Replacements in a nanobody designed against a Tomitella cyclase family protein

The target is a cyclase family protein from Tomitella, possibly a single domain of it: MHHHTPTAAHAARPRRIVDLTHTLDEDFPLWPGDPLFRMRRIREAPEFLVHELCFGEHTGTHVDAPLHCVPGGDAVDRIRVDDLLAPLVLVDIADRTASDPDALATPADLAAWESLHGRIPDGALVALITRPARGRPDGKVNPEAPAQPHDDAEVHALTRSLTPDAAGIAHWPGFSREAAEFLVQRRAVVAIGTDAPSIDCGASTAFPAHHAVLGAGRYAVEMLAALRALPPAGATAVVAPLKHRGGSGGPARVLALLD

The starting binder is this nanobody, numbered sequentially like the target rather than by an antibody scheme: EVQLVESGGGVVQPGGSLRLSCVASRIIDGLYWAAWYRQTPGNQRDWLATITLRGRTDYADSVKGRFTVSRDNAKNTVYLQMNSLRPEDTALYYCRDLNGLYWGQGTLVTVSS

Folding the sequences together gives this model.
């Protein structure tokens, strides 16, 4: 031993890392009116391949910064680095989609979560799981579910959510104003998130969860992937948005670290 | 000023087929995802089918297996092939660009004996 007091001098490594980020391509679901994602090859020399990317700030798995809804709010490049590493809390409300496709997580849902898993820690990222596990909408496992390919079943679900219904309305569950306010005011969360297109439900016209969270100087993470691979608590989220000056948001690589 | 124009509507007997076209013009980035809807008098527009930029499709249960959506990106055109038509398919048919949320003017399909 060339070092007589060798403790774990190198950083501890997580036992498992889960990528919470969708692959972005030109077919990825967009919020209506947002700039298209485009990737254009700009070098023809065989030694180097380079593409030009053009996309909206709220494309793919992404962060909403306070500036998105709050005049003069912090831009994405001003989110504190200490807030980009957060305890991850997952609240599953998918069972409500059969009776209400625009269901809202409530403070009672959060209280029920805490009775099972303990207090939501200060500084958490609290994310919703809004879609059922692969299986029937009633929560039962589909015994005839063939091997779902390693496919993008979640991307297909996002595509369906963003396709308007017969009344011209898109649907997905979200946070109620009251739940978002509770998390910010009583649990000091740094962010809220969702596997859906928005933290507000699909039928929302006033976006009260955005205003509650972004108005308090916190951030949101939308279109998260693979949340069902994680326990309800115990993971650490790493949220790494594009850091462009004055941005209202940005695509982010989001990871969950488990010991 | 994006403009969507549907065509190909007409009168057809039950069991017949029609192919609708939707041509986009004055669109800077090309047609993105497109969807077909239909409307009967006094009712809301019903979603029928969506096609993504790379051609992935989704259908309402009411038309699955009978209607096929397709696209030709070089022509900024989306098609709806309607087979095994029924009298309840009689409606005004619209296409819609799902990025800019533009509507076409509609084309009338009448299915009657």
């Amino acid at each position: 031993m060339h070092h007589h007091t060798p403790t774990a001098a190198h950083a501890a490594r997580p036992r498992r890392i889960v990528d919470l980020t969708h692959t972005l391509d030109e077919d990825f679901p967009l919020w209506p009116g947002d700039p298209l994602f485009r990737m254009r090859r700009i070098r023809e020399a065989p030694e180097f391949l380079v593409h030009e990317l053009c996309f909206g700030e709220h494309t793919g798995t992404h962060v909403d910064a306070p500036l998105h809804c709050v005049p003069g709010g912090d831009a994405v490049d001003r989110i504190r680095v200490d807030d980009l590493l957060a305890p991850l809390v997952l609240v599953d409300i998918a069972d409500r989609t059969a009776s209400d496709p625009d269901a809202l997580a409530t403070p009672a849902d959060l209280a029920a979560w805490e009775s099972l898993h303990g207090r939501i820690p200060d500084g958490a990222l609290v994310a919703l799981i809004t879609r059922p596990a692969r299986g029937r909408p009633d929560g039962k496992v589909n015994p005839e579910a063939p091997a779902q390919p390693h496919d993008d079943a979640e991307v297909h679900a996002l595509t369906r959510s963003l396709t308007p219904d017969a009344a011209g309305i898109a649907h997905w569950p979200g946070f109620s104003r009251e739940a978002a306010e509770f998390l910010v005011q009583r649990r000091a969360v740094v962010a809220i998130g969702t596997d859906a297109p928005s933290i507000d439900c699909g039928a929302s016209t006033a976006f009260p969860a955005h205003h509650a969270v972004l108005g308090a100087g916190r951030y949101a993470v939308e279109m998260l992937a693979a949340l069902r691979a994680l326990p309800p608590a115990g993971a650490t989220a790493v949220v790494a948005p594009l850091k462009h000056r004055g941005g209202s948001g940005g695509p982010a690589r989001v990871l969950a670290l488990l010991d | 000023e994006v403009q969507l124009v549907e065509s190909g509507g007409g009168v057809v007997q039950p069991g017949g087929s029609l192919r609708l076209s939707c041509v986009a013009s004055r669109i800077i980035d090309g047609l993105y995802w497109a969807a077909w809807y239909r409307q009967t008098p006094g009712n809301q527009r019903d979603w029928l089918a969506t096609i993504t930029l790379r051609g992935r499709t989704d259908y309402a249960d009411s038309v699955k297996g009978r209607f096929t959506v397709s696209r030709d990106n070089a022509k900024n055109t989306v098609y709806l092939q309607m087979n095994s038509l029924r009298p309840e398919d009689t409606a005004l048919y619209y296409c819609r660009d799902l990025n800019g949320l533009y509507w076409g003017q509609g084309t009338l399909v009448t299915v009657s004996s």

All structures and binding effects are computed from modelled interfaces, not measured.

The first round makes four replacements in the binder: Ile28Glu, Tyr32His and Trp33Arg in CDR1, and Arg54Lys in CDR2. Ile28 has no lasting contact, Tyr32 hydrogen-bonds to the backbone of target Phe28 and rests on Leu30 and Leu36, and Trp33 lies against target Pro29 and Thr159. Arg54 forms a salt bridge with target Asp25 and meets Asp27 through packing and a backbone hydrogen bond. Together the replacements are predicted to favor binding, and this variant becomes the current lead. His32 bonds to the backbone of target Glu26 and keeps Leu36, while Arg33 lies against target Leu162 and bonds to its backbone. Lys54 preserves the old contacts, and Glu28 makes none. The new backbone bonds may help, but no single replacement can be credited.

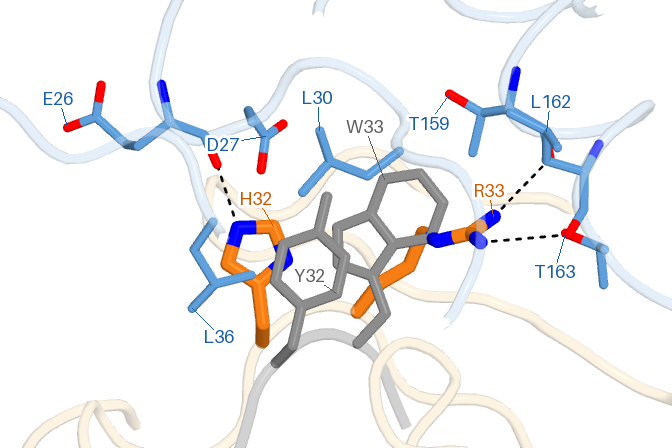
Trp33Arg and Tyr32His near target Glu26, Leu36, Thr159 and Leu162, with old side chains gray, new ones orange and target residues blue. These views use one predicted model apiece and draw its polar contacts as dashes; some don't hold up in repeat predictions, and the text doesn't count them.

Round two tests Asp58Glu in CDR2, where the aspartate sits against target His156 and Arg160 and forms a salt bridge with the latter. The binder is expected to lose affinity relative to the current lead. Glu58 touches and hydrogen-bonds to His156 but loses Arg160, and new contacts from binder Arg33 and Arg45 do not compensate. The extra methylene probably carries the carboxylate out of position for the salt bridge.

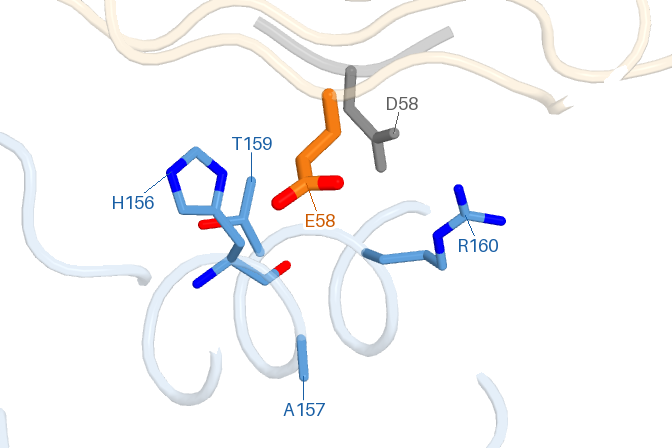
Asp58Glu beside target His156, Thr159 and Arg160.

Round three tests Thr50Tyr in CDR2, where the threonine only grazes target Thr163. The model suggests that affinity ends up higher than before, and Tyr50 joins the current lead. Its ring lies across target Thr159, Arg160 and Thr163. Binder Arg33 shifts its packing from Leu162 to Thr159, and binder Gln44 reaches Ala166. The large, flat side chain likely covers a stretch of target surface that threonine is too short to reach.

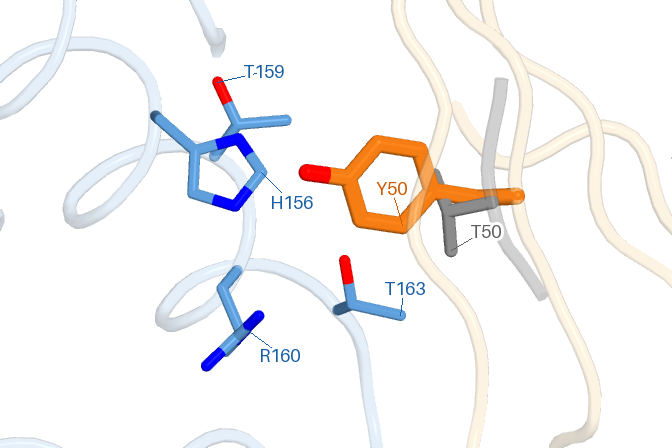
Thr50Tyr with target His156, Thr159, Arg160 and Thr163.

Round four tests Asn99Leu in CDR3. Asn99 touches target Leu36 and shares a backbone-to-backbone hydrogen bond with Gly33. The replacement is predicted to render the binder less potent at binding the target, and it is dropped. Leu99 keeps both contacts and adds target Leu30, so the contacts alone do not explain the loss. One possibility is that a nonpolar side chain sits poorly beside the polar backbone of this target loop.

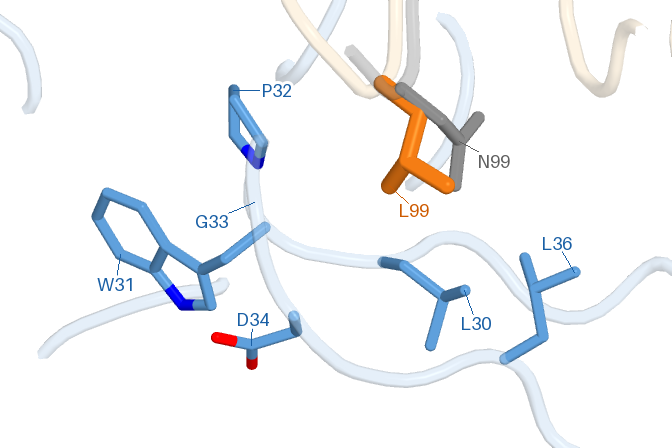
Asn99Leu beside the target loop from Leu30 to Leu36.

Round five tests Arg56Val in CDR2. Arg56 forms a salt bridge with target Asp27 and hydrogen-bonds to that residue's backbone and to Thr159. The modelled complex is likely looser than with the current lead. Val56 merely brushes target Asp27 and His156. Short and uncharged, valine presumably cannot replace a side chain that links the acidic loop to the target's helix.

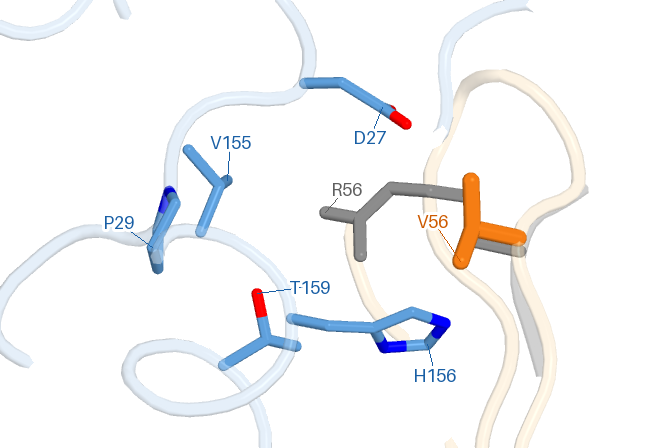
Arg56Val with target Asp27, His156 and Thr159.

Round six tests Tyr50Arg, replacing the ring that covers target Thr159, Arg160 and Thr163. Predicted binding is greatly weakened relative to the current lead. The variant cannot be placed reliably on the target, so its contacts are unknown. Losing the ring while bringing a positive charge near target Arg160 is a plausible cause.

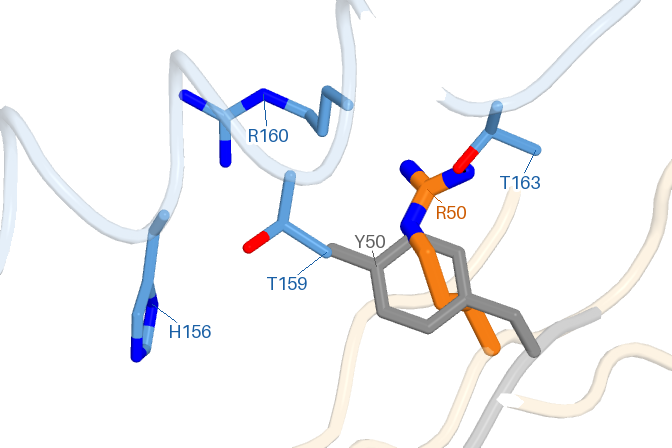
Tyr50Arg near target Thr159, Arg160 and Thr163.

Round seven tests Leu101Asn in CDR3, where the leucine rests on target Pro32. This replacement is computed to disfavor binding and is not kept. Asn101 holds no persistent contact, and binder Arg56 loses its bond to the Asp27 backbone, although binder Arg33 and Arg96 pick up packing elsewhere. The nonpolar proline ring probably needs a hydrophobic partner.

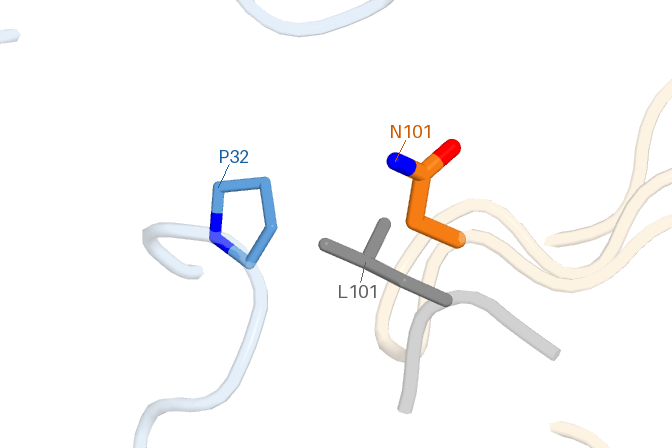
Leu101Asn next to target Pro32.

Round eight combines Arg33Gly, Tyr50Ser, Arg96Phe and Asn99Val. In the current lead, Arg33 lies against target Thr159 and hydrogen-bonds to Thr163 and to the backbones of Thr159 and Leu162. Tyr50 covers Thr159, Arg160 and Thr163, Arg96 in CDR3 grazes Pro164, and Asn99 meets Gly33 and Leu36. The binder is expected to show a large loss in affinity. Gly33 of the binder makes no lasting contact, Ser50 scarcely reaches Thr163, and Val99 retains only the backbone bond. Phe96 settles on target Pro164 and binder Leu98 on Thr163, but these gains likely fall short of what is stripped from around Thr159. The separate effects cannot be resolved.

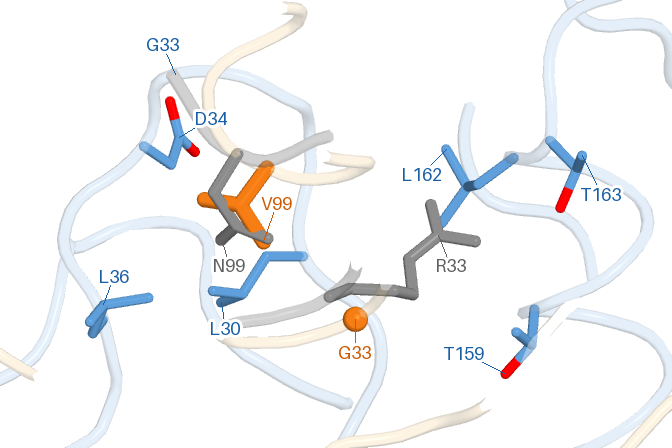
Asn99Val and Arg33Gly with target Gly33, Leu36, Thr159, Leu162 and Thr163.

Round nine tests Asn99Gln, again replacing the residue that touches target Leu36 and pairs with the Gly33 backbone. The model suggests that this leaves affinity higher than before, and Gln99 enters the current lead. It keeps both contacts, reaches target Leu30, and adds hydrogen bonds to the backbones of Trp31 and Asp34. Leucine also reached Leu30 yet fared worse, so the benefit probably comes from an amide held far enough out to bond with the loop.

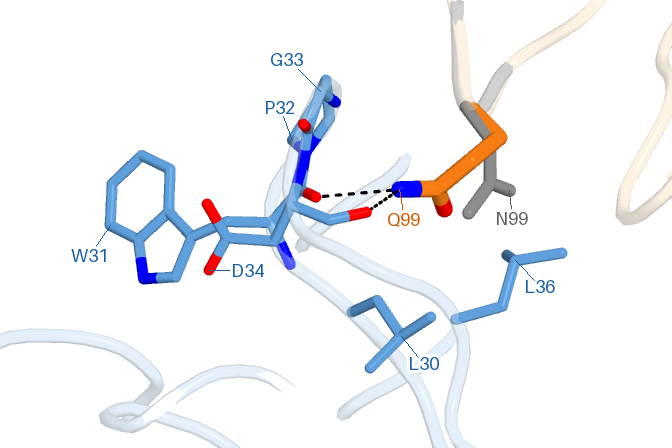
Asn99Gln with target Leu30, Trp31, Gly33, Asp34 and Leu36, the old binder laid onto the new pose.

Round ten combines Glu28Ile, Tyr50Thr, Arg56Leu and Gln99Thr. Glu28 has no regular partner, Tyr50 covers target Thr159, Arg160 and Thr163, Arg56 links Asp27 to Thr159, and Gln99 engages the loop from Leu30 to Leu36. The set is predicted to render the binder far less potent at binding. No dependable pose emerges. The loss is consistent with removing Tyr50, Arg56 and Gln99, each favored in a single replacement, though their shares are unknown.

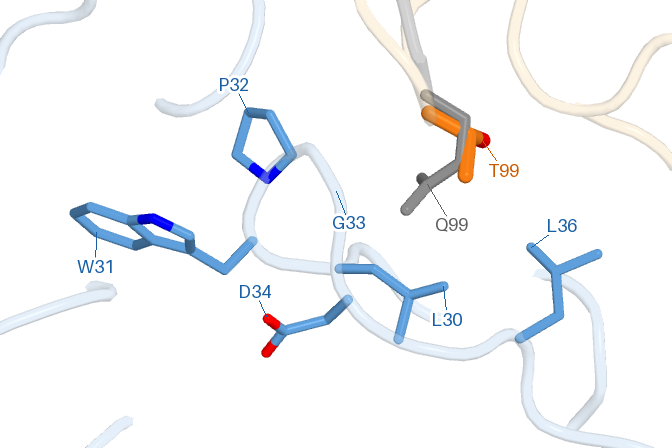
Gln99Thr beside target Leu30, Trp31, Gly33, Asp34 and Leu36.

Round eleven tests Gly30Pro in CDR1, where the glycine makes no sustained contact with the target. The modelled complex is likely about as tight as before, and the current lead stands. Pro30 also stays clear of the target, while neighboring binder Asp29 loses its contact with target Leu36. The position seems to tolerate a stiffer backbone without benefiting from it.

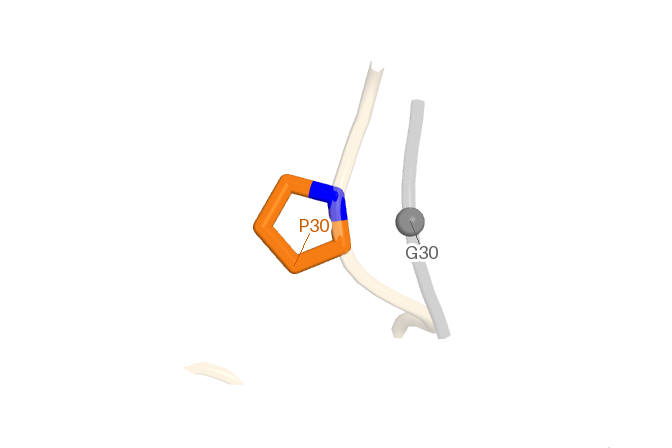
Gly30Pro, with no target residue close enough to be drawn.

Round twelve combines Arg33Tyr, Thr52Val, Arg56Val and Asp58Asn. Arg33 bonds to target Thr159, Leu162 and Thr163, Thr52 in CDR2 hydrogen-bonds to Asp27, Arg56 links Asp27 and Thr159, and Asp58 engages His156 and Arg160. Predicted binding is much weaker than for the current lead, which is retained. The model finds no trustworthy placement. The set removes the charges behind the salt bridges to Asp27 and Arg160, along with the Thr52 hydroxyl, which may leave too little to orient the binder.

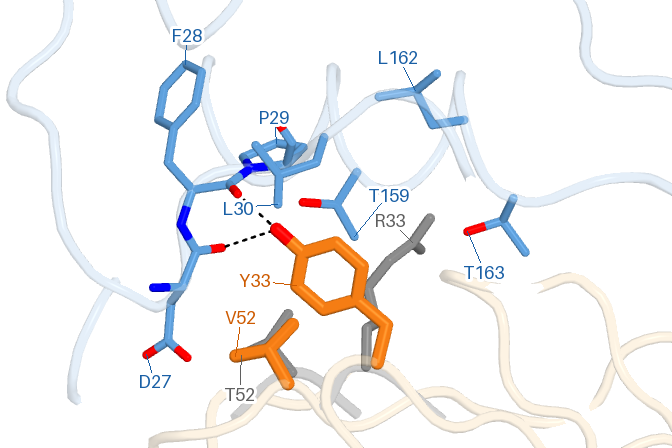
Arg33Tyr and Thr52Val with target Asp27, Thr159, Leu162 and Thr163.

Round thirteen tests Asp58Ala. The aspartate lies against target His156 and Arg160, with a hydrogen bond to the first and a salt bridge to the second. The replacement is computed to disfavor binding strongly and is discarded. Ala58 has no stable contact, and binder Arg33 loses its hold on Thr159 and Leu162, bonding instead to the backbone of target Leu30. New contacts from binder Tyr50 and Thr52 do not make up the difference. Taken with the glutamate result, this suggests that both the charge and the length of aspartate matter, and that it may steady nearby contacts.

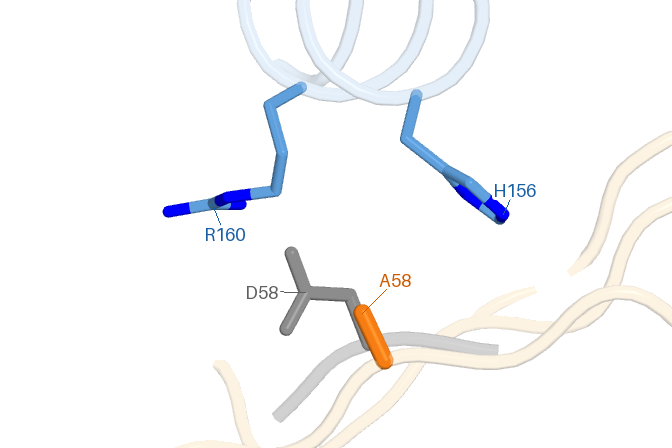
Asp58Ala with target His156 and Arg160.

Round fourteen tests Leu101Phe, replacing the side chain that rests on target Pro32. The binder is expected to show roughly the same affinity as the current lead, so Leu101 stays. Phe101 covers target Pro32 and Gly33. Elsewhere, binder Gln44 loses a bond to the Ala167 backbone, and binder Lys64 approaches the like-charged target Arg136. Either hydrophobic side chain appears to serve the proline, with no net advantage from the larger one.

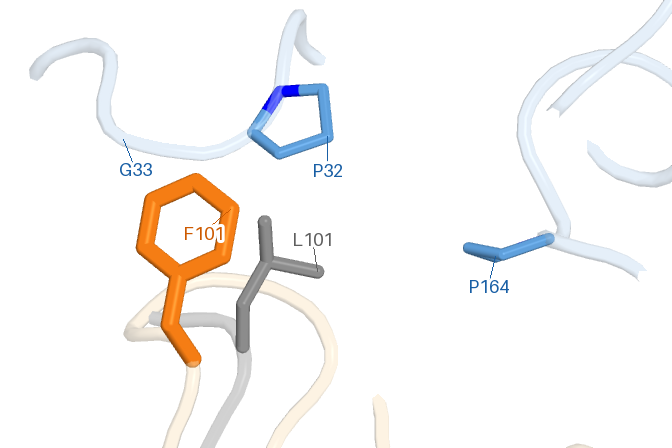
Leu101Phe near target Pro32, Gly33 and Pro164.

Round fifteen combines Arg33Gln, Lys54Arg, Arg56Leu and Gln99Thr. Arg33 bonds to target Thr159, Leu162 and Thr163, Lys54 meets Asp27, Arg56 links Asp27 and Thr159, and Gln99 bonds to Trp31, Gly33 and Asp34. The model suggests that affinity falls far below its previous level, and the set is not adopted. The binding pose is too uncertain to interpret. Shortening the hydrogen-bonding side chains at 33, 56 and 99 is a likely cause, but none is tested alone here.

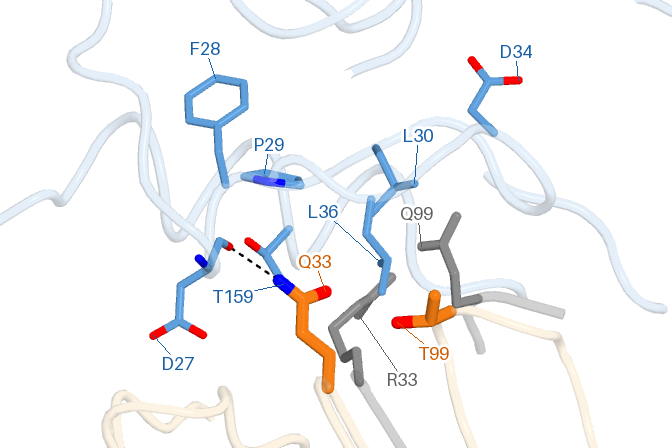
Gln99Thr and Arg33Gln with target Pro29, Leu30, Asp34, Leu36 and Thr159.

Round sixteen combines Tyr50Arg, Thr52Asn, Arg56Tyr and Leu98Ile. Tyr50 covers target Thr159, Arg160 and Thr163, Thr52 and Arg56 both bond to Asp27, and Leu98 in CDR3 lightly touches Pro32, Thr163 and Pro164. These replacements are predicted to render the binder far less potent at binding, and the current lead is unchanged. No reliable pose is obtained. Tyr50Arg alone gave a similar result and may be sufficient, so little can be inferred about the other three.

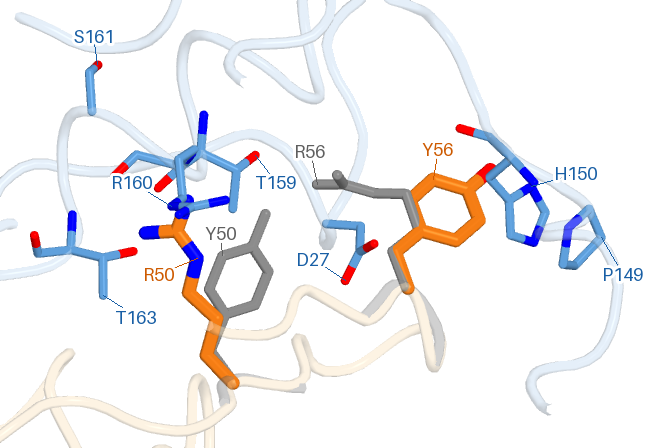
Tyr50Arg and Arg56Tyr with target Asp27, Thr159, Arg160 and Thr163, the variant laid onto the earlier design's pose.

The best design overall comes from round nine and carries Ile28Glu, Tyr32His, Trp33Arg, Thr50Tyr, Arg54Lys and Asn99Gln. It is predicted to bind far better than the starting nanobody, with moderate confidence in the modelled interface.

Its sequence is: EVQLVESGGGVVQPGGSLRLSCVASRIEDGLHRAAWYRQTPGNQRDWLAYITLKGRTDYADSVKGRFTVSRDNAKNTVYLQMNSLRPEDTALYYCRDLQGLYWGQGTLVTVSS

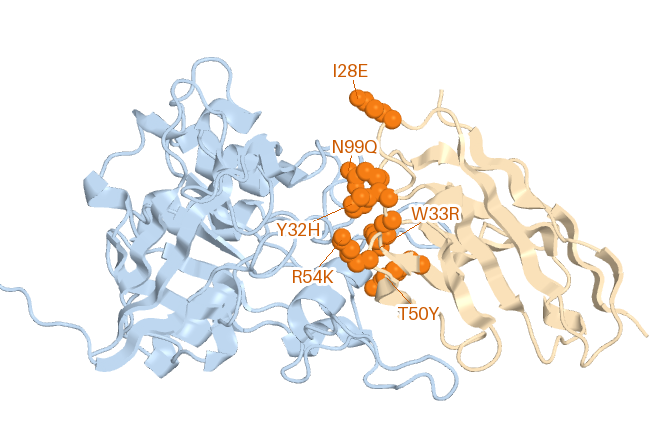
The final complex, with the target pale blue, the binder pale orange and side chains that differ from the start as orange spheres.

For this target, the predictions favor a binder that spans the loop from Glu26 to Leu36 and the helical stretch from His156 to Thr163. On the helical side, they favor aspartate at binder position 58 for target His156 and Arg160, and tyrosine at 50 to cover Thr159, Arg160 and Thr163. Arginine at 56 ties that side to target Asp27. On the loop side, they favor glutamine at 99 to bond with the backbone, and leucine or phenylalanine at 101 against target Pro32. Binder His32, Arg33, Thr52 and Lys54 supply further hydrogen bonds, and framework Tyr37, Gln44 and Trp47 extend the interface, though none of these is tested singly. The predictions argue against arginine at 50, a short nonpolar residue at 56, lengthening or removing the acid at 58, leucine at 99, and a small polar residue at 101.